User: How can a small helical binder satisfy a site that mixes greasy methionines and exposed backbone with both positive and negative side chains? The target is a bacterial nitroreductase domain-containing protein.

Target sequence: MNPEFIFSQEGEIPLSAPDLKSGKPLMQALSERSTHREFSEEMLSHEHLSGLLWAACGINRPESGKRTAPSARNWQDVQVYVFMKEGIYLYDEAGHKLVQVVAGDHRKASGMQDFVEKAPVNLVYVSDYDRMKEAQEKPLYSGLSTGYISQNVYLYCASEGLNTVMRAMVDREAMHSLMKLKPSQHVVGAQTVGYRP

Starting minibinder: SDPFEQFTHLSEGSKDRLRELRARLKRLFRRLLELLAEGNPEHDAEMAQLKQLQSETFAQMFAIAGDDIYGVFDIGD

Modelled complex:
Amino acid sequence: MNPEFIFSQEGEIPLSAPDLKSGKPLMQALSERSTHREFSEEMLSHEHLSGLLWAACGINRPESGKRTAPSARNWQDVQVYVFMKEGIYLYDEAGHKLVQVVAGDHRKASGMQDFVEKAPVNLVYVSDYDRMKEAQEKPLYSGLSTGYISQNVYLYCASEGLNTVMRAMVDREAMHSLMKLKPSQHVVGAQTVGYRP
Amino acid sequence: SDPFEQFTHLSEGSKDRLRELRARLKRLFRRLLELLAEGNPEHDAEMAQLKQLQSETFAQMFAIAGDDIYGVFDIGD
Repeated sequence: MNPEFIFSQEGEIPLSAPDLKSGKPLMQALSERSTHREFSEEMLSHEHLSGLLWAACGINRPESGKRTAPSARNWQDVQVYVFMKEGIYLYDEAGHKLVQVVAGDHRKASGMQDFVEKAPVNLVYVSDYDRMKEAQEKPLYSGLSTGYISQNVYLYCASEGLNTVMRAMVDREAMHSLMKLKPSQHVVGAQTVGYRP
Repeated sequence: SDPFEQFTHLSEGSKDRLRELRARLKRLFRRLLELLAEGNPEHDAEMAQLKQLQSETFAQMFAIAGDDIYGVFDIGD
């Protein structure tokens, strides 16, 4: 097995529990939070990948299924897809695991900047409008939900010394097809994550 | 929809060049996405060439606008 990454034969990657005692105090992370567009090609450790996804939208209240990132009416409309060298994965927050959707390295498809292909992780945020059936203004709420998740990722990265940038220029139609999304699902944006070079 | 209008320190000629380069970059990316969707390894050389052309196109844009160019493609600070 690759010592940095354990890949299940069923296309699932179980994630370790997040370390809730690590990281910097919140105000220090806020003071250090910024956008960085330079990335090492080094893959995130298992612990960093797990903590990143949990911080983004993990279940932090198991009895109710509520997540670290809020959403209007707890719709939980945004799901996080992970583009890595091994494939495209969906983060399953209830199981705290990655589920492969597409095999192979598709990282370049998530954006046109050079760093997108070099960085080990690109997160792609997908809002499922069927989770918000009673809502008017679904684009507004999907943007708010995405913003909460994206800022959690920024803060996690500042706390752990990772680099990240949120991106909006993606080819939504091409991504929809590549990711095998349902008609109700809409790509909102992407976020690149990696170590400092 | 035209991110270069805010680049008031550049000439109109430079802004027009940036608009052309951005359009070229999008066309290169669209072609690359088509090849990725096909998944045919016989296209590996063409994909490598497209990636090189994208990098060169971005470098030309950076030479004109410097670090301000990054805000054209992402929503970071």

Expert: It has to cover nonpolar surface while finding partners for the polar groups it buries. Here the binder's first helix lies against target A109 and M112, its second meets target D114 and E117, and its acidic tail reaches target R33 and R37. All structures and effects on binding here are computed predictions, not laboratory measurements.

User: Each step is compared with the running best, initially the starting design. Characterise the effect of L33I.

Expert: Neutral: predicted binding is unaltered, and L33 stays. On the first helix, leucine and isoleucine both rest against target A109, D171 and A174, so moving the side chain's branch seems to matter little.

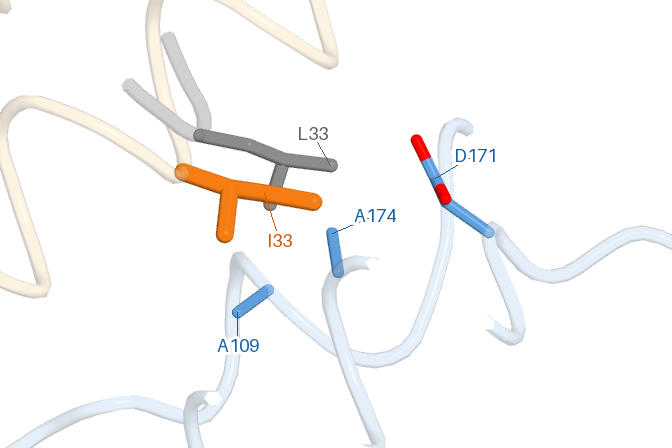
L33I beside target A109, D171 and A174, with the old side chain gray, the new one orange and target residues blue. The close-ups each come from a single predicted structure, whose polar contacts are dashed; the text counts only contacts that most of the models share.

User: Is D74E a stronger binder, a weaker binder, or no change?

Expert: No change is predicted, so it is not adopted here. In the tail loop, either acid forms a salt bridge with target R37 and touches V165, though glutamate gives up the contact with target R167.

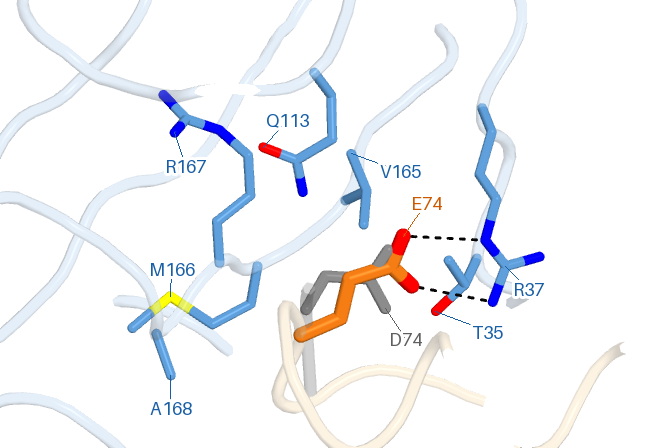
D74E with target R37, V165 and R167.

User: Tell me whether K51Y with G76Y affects binding.

Expert: It seems to: predicted binding weakens greatly. K51, on the second helix, forms a salt bridge with target E117, while G76 in the tail grazes target T35, R37, Y154 and M166. The variant cannot be placed reliably, so a lost charge pair and a crowded tail are only possible explanations.

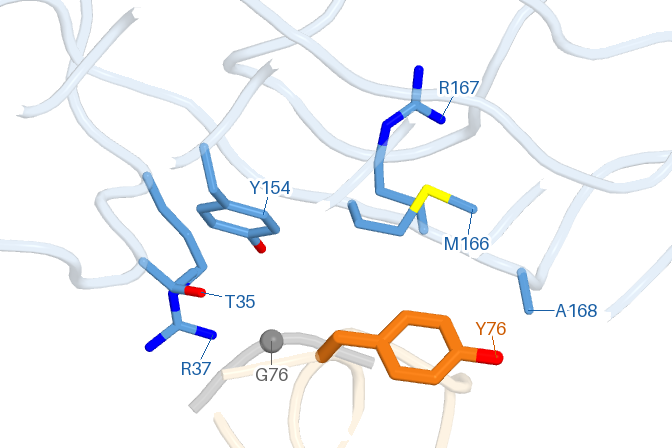
G76Y with target T35, R37, Y154 and M166.

User: What is the effect of F73M?

Expert: Unfavourable: modelled binding suffers. F73, on the third helix, lies against target Q113 and M169. With methionine the binding arrangement is uncertain, but a flexible chain may be a poor substitute for the broad, rigid ring.

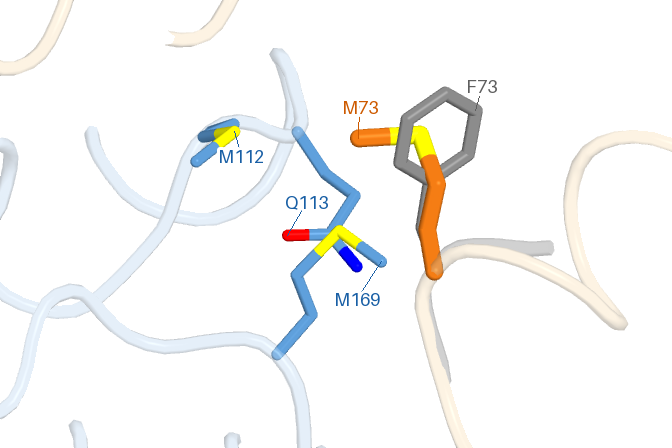
F73M with target M112, Q113 and M169.

User: Sort R22M with F29Q: stronger, weaker or unchanged?

Expert: A much stronger binder in the prediction, and the pair becomes the running best. Both mutations are on the first helix. Position 22 only brushes target M169 with either residue. F29 covers target A109, G111 and M112, whereas Q29 keeps the M112 contact and hydrogen bonds to the backbone of target K108 and G111. Binder F73 also gains a backbone hydrogen bond with target M169. An amide satisfying exposed backbone is a plausible cause, though this step does not separate the two mutations.

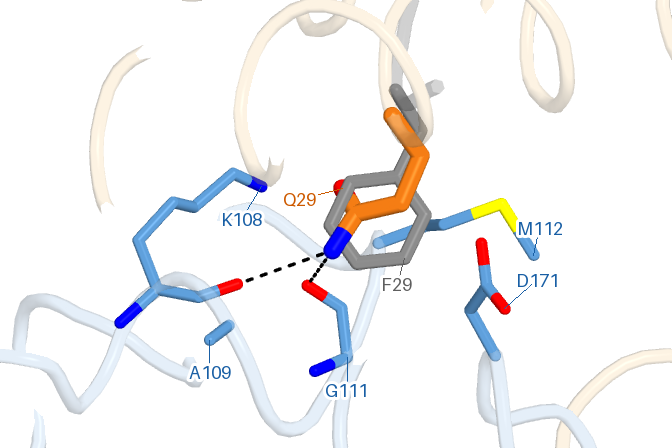
F29Q with target K108, A109, G111 and M112.

User: Does K26L with V72I affect binding?

Expert: It doesn't appear to in the model, and neither is kept. On the first helix, leucine touches target M112 as lysine does, probably standing in for its hydrocarbon stem. Position 72, on the third helix, hardly reaches target M169 either way.

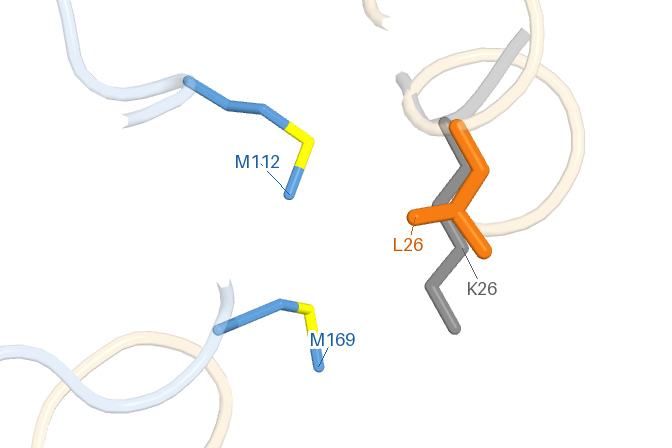
K26L with target M112 and M169.

User: Characterise D74I together with G76N.

Expert: Strongly unfavourable: predicted binding suffers badly. Isoleucine still touches target V165 and R167 but cannot form the salt bridge with target R37. N76 gains a hydrogen bond to that arginine, while binder F73 loses its contact with target Q113 and its backbone bond to M169. The lost charge, the added bulk at 76, or both may unsettle the tail.

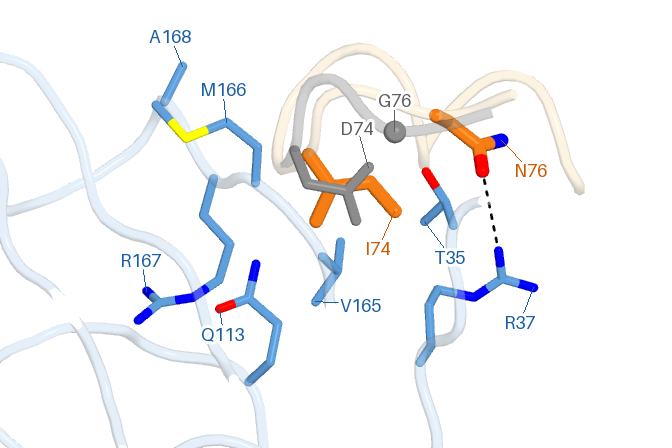
D74I and G76N with target R37, V165, M166 and R167.

User: Where does V72P with G76R fall: stronger, weaker or the same?

Expert: Much weaker, as modelled. Proline, like valine, only skims target M169, but it may distort the third helix. R76 brings a positive charge close to target R37, which suggests repulsion. Either mutation could be responsible.

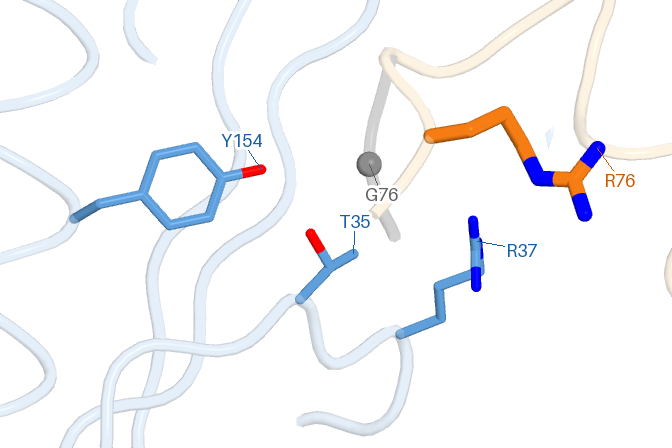
G76R with target T35, R37 and Y154.

User: Tell me whether R30K with A37E makes a difference.

Expert: It doesn't appear to change predicted binding, and the running best stands. On the first helix, lysine preserves arginine's salt bridge with target D171. A37 scarcely meets target L178, and glutamate there finds no lasting partner.

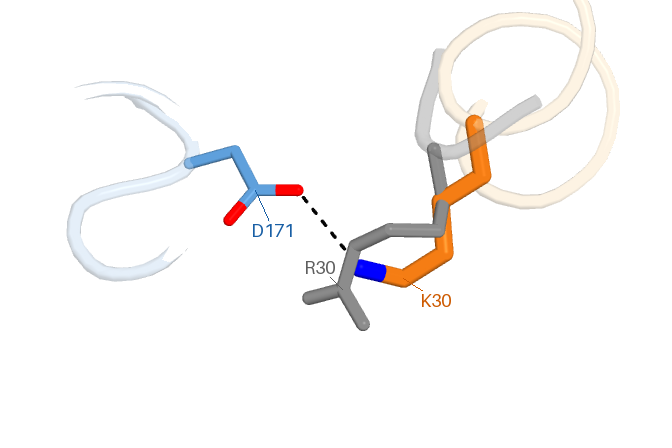
R30K with target D171.

User: What is the effect of R30K with D77G?

Expert: Neutral: computed binding is unaltered, and neither is carried forward. K30 again pairs with target D171. At the binder's tip, glycine loses aspartate's salt bridge with target R33 and its side-chain hydrogen bonds to T35. Its backbone bonds to both target residues, however, which may compensate.

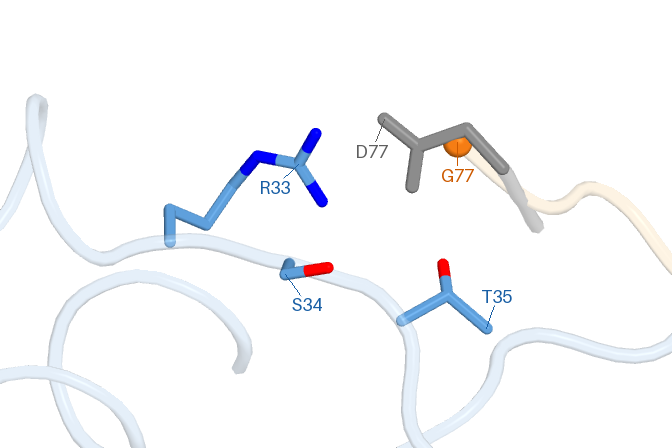
D77G with target R33, S34 and T35.

User: Sort D74E, now in the design carrying R22M and F29Q.

Expert: A stronger binder by prediction, and the new running best. Glutamate keeps the salt bridge with target R37 and the contact with V165, leaves target R167, and adds a hydrogen bond to target Q113. Its extra methylene plausibly supplies the reach. That bond is absent when the same mutation is neutral in the starting design, so its value seems to depend on the surrounding sequence.

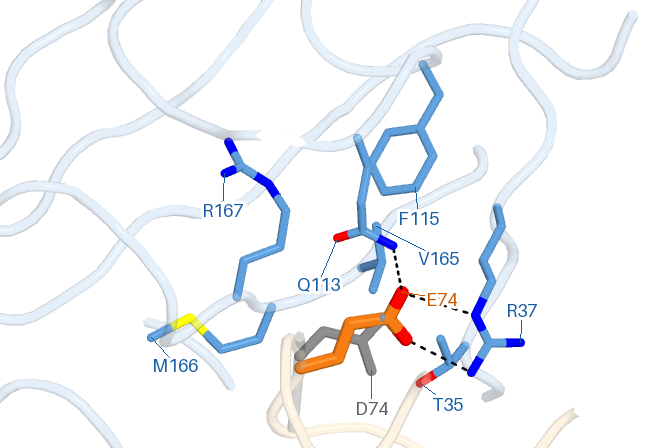
D74E with target R37, Q113, V165 and R167.

User: Does R30H affect binding?

Expert: Not appreciably in the prediction, so R30 stays. In the running best, arginine forms salt bridges with target D171 and E173 and leans on A174. Histidine offers just a hydrogen bond to target D171, which apparently suffices.

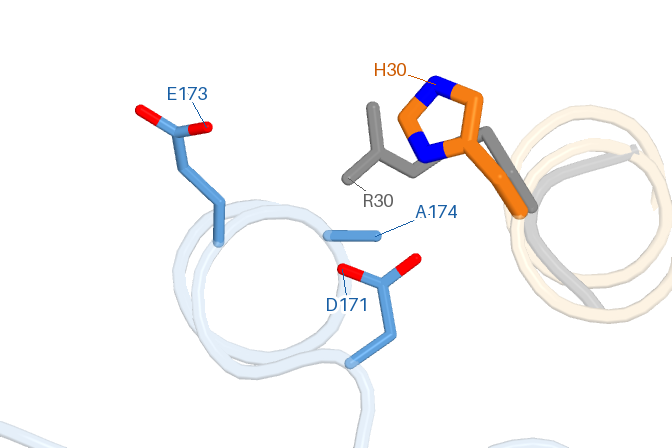
R30H with target D171, E173 and A174.

User: Characterise Q29Y.

Expert: Unfavourable: predicted binding suffers. Tyrosine retains the hydrogen bonds to the backbone of target K108 and G111 and adds another to A109, so its own contacts don't explain the decline. The larger ring may shift the first helix, since binder R30 and L33 both leave target A174, and R30 loses its salt bridge with target E173.

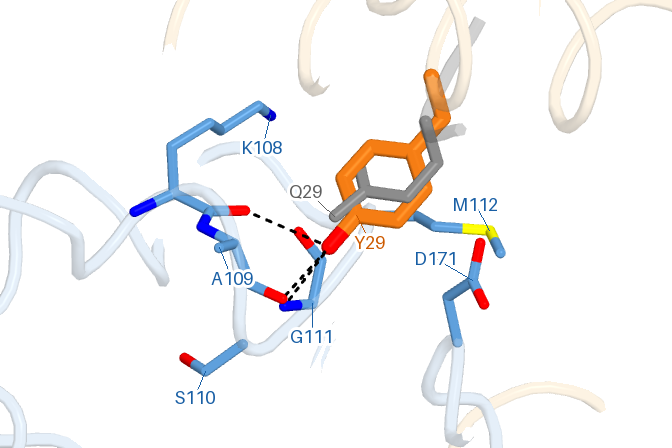
Q29Y with target K108, A109, G111 and M112.

User: Is R30H with Q49R stronger, weaker or unchanged?

Expert: Unchanged in the model, and the pair is set aside. Histidine again trades the salt bridges for a hydrogen bond to target D171. Position 49, on the second helix, makes no persistent contact as glutamine or arginine.

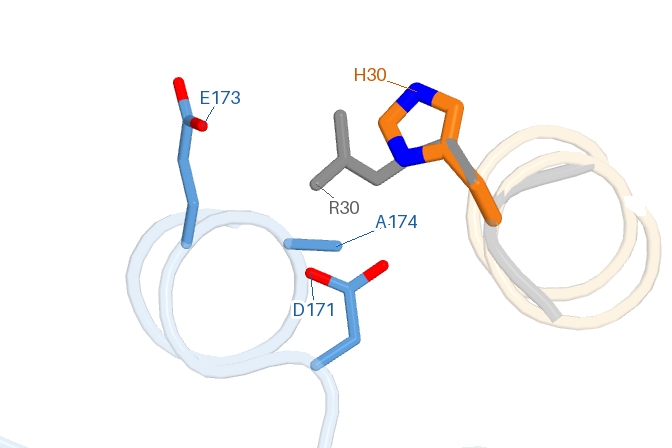
R30H beside target D171, E173 and A174.

User: Tell me whether Q54W affects binding.

Expert: It seems to: predicted binding weakens sharply. Q54, on the second helix, hydrogen bonds to target K108 and touches M112. Tryptophan lies against target M112 and Q113 without that bond. Binder L25 and K26 also lose target M112, and binder Q29 loses its bond to the backbone of target K108, suggesting that the bulky ring displaces its neighbours.

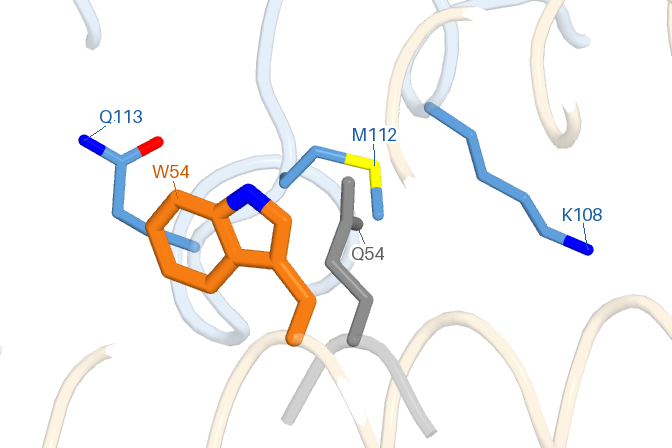
Q54W with target K108, M112 and Q113.

User: What is the effect of L36M with Q54M?

Expert: Neutral: expected binding is about the same, and neither is kept. On the first helix, M36 retains target A109 and exchanges target K108 for H106. M54 rests against target K108 and M112 without glutamine's hydrogen bond. Unless the mutations offset each other, that bond is dispensable, which points to bulk as tryptophan's problem.

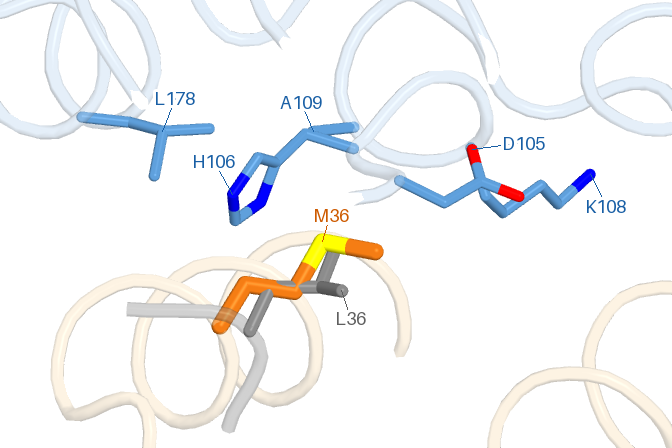
L36M with target H106, K108 and A109.

User: Sort Q29I: stronger, weaker or no change?

Expert: A much weaker binder, by prediction. Isoleucine still touches target M112, but its side chain cannot hydrogen bond to the backbone of target K108 and G111. Binder L36 also loses target K108 and A109, and binder Q54 loses target M112. This single mutation supports the idea that glutamine's bonds help seat the helices.

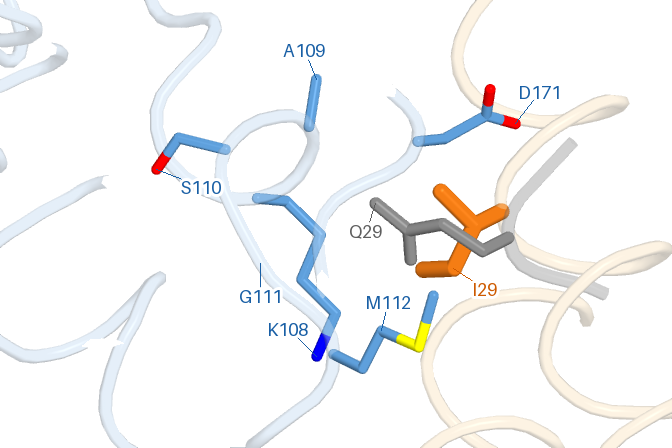
Q29I with target K108, G111 and M112.

User: Does F73V with E74G affect binding?

Expert: It seems to: modelled binding weakens greatly. Valine makes a backbone hydrogen bond to target Q113, but loses phenylalanine's packing against target Q113 and M169 and its backbone bonds with A168 and M169. Glycine removes the salt bridge with target R37 and glutamate's bond to Q113. Both losses probably count, though their shares are unknown.

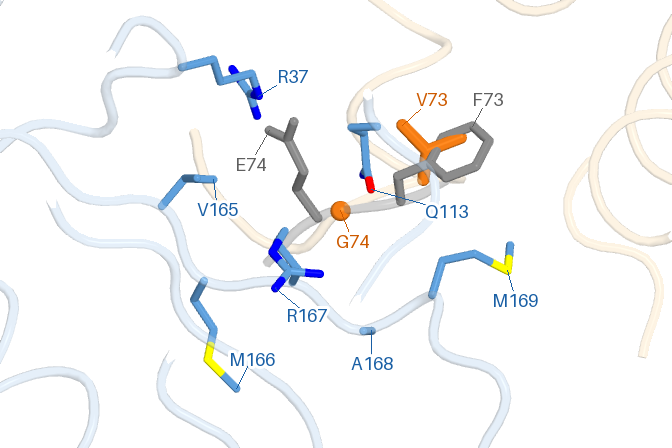
F73V and E74G with target R37, Q113, A168 and M169.

User: Which design comes out best overall?

Expert: The one carrying R22M, F29Q and D74E. It is predicted to bind far better than the start, with a confidently modelled interface.

Its sequence: SDPFEQFTHLSEGSKDRLRELMARLKRLQRRLLELLAEGNPEHDAEMAQLKQLQSETFAQMFAIAGDDIYGVFEIGD

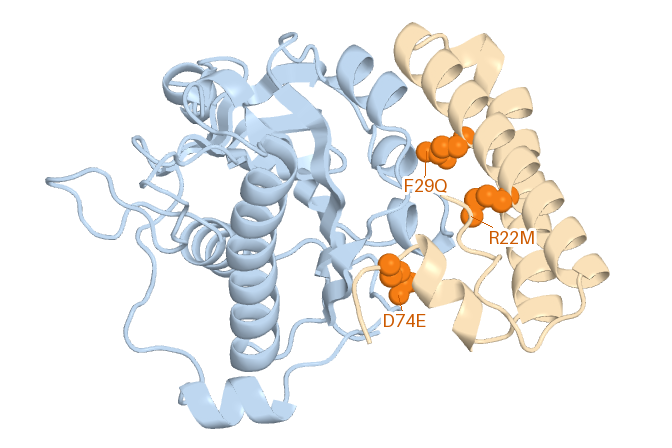
The whole final complex, with the target pale blue, the binder pale orange and the side chains changed by R22M, F29Q and D74E as orange spheres.

User: What does this target want from a binder?

Expert: The predictions favour precisely placed polar groups amid moderate nonpolar packing. At binder position 29 they favour glutamine, which bonds to the backbone of target K108 and G111; tyrosine does worse and isoleucine far worse. Around it, binder L25, K26, L33 and L36 cover the patch containing target A109 and M112. Position 30 accepts arginine, lysine or histidine as a partner for target D171, and position 54 appears to suit a slender chain such as glutamine or methionine.

Toward the tail, the predictions favour phenylalanine at 73, against target Q113 and M169, and glutamate at 74, reaching target R37 and Q113. Binder I75 pairs its backbone with target M166, while the side chain at 77 seems optional.

They disfavour tryptophan at 54 and losing the ring at 73. They also lean toward keeping an acid at 74 and glycine at 76: every variant lacking either fares far worse, although each carries a second mutation that may share the blame.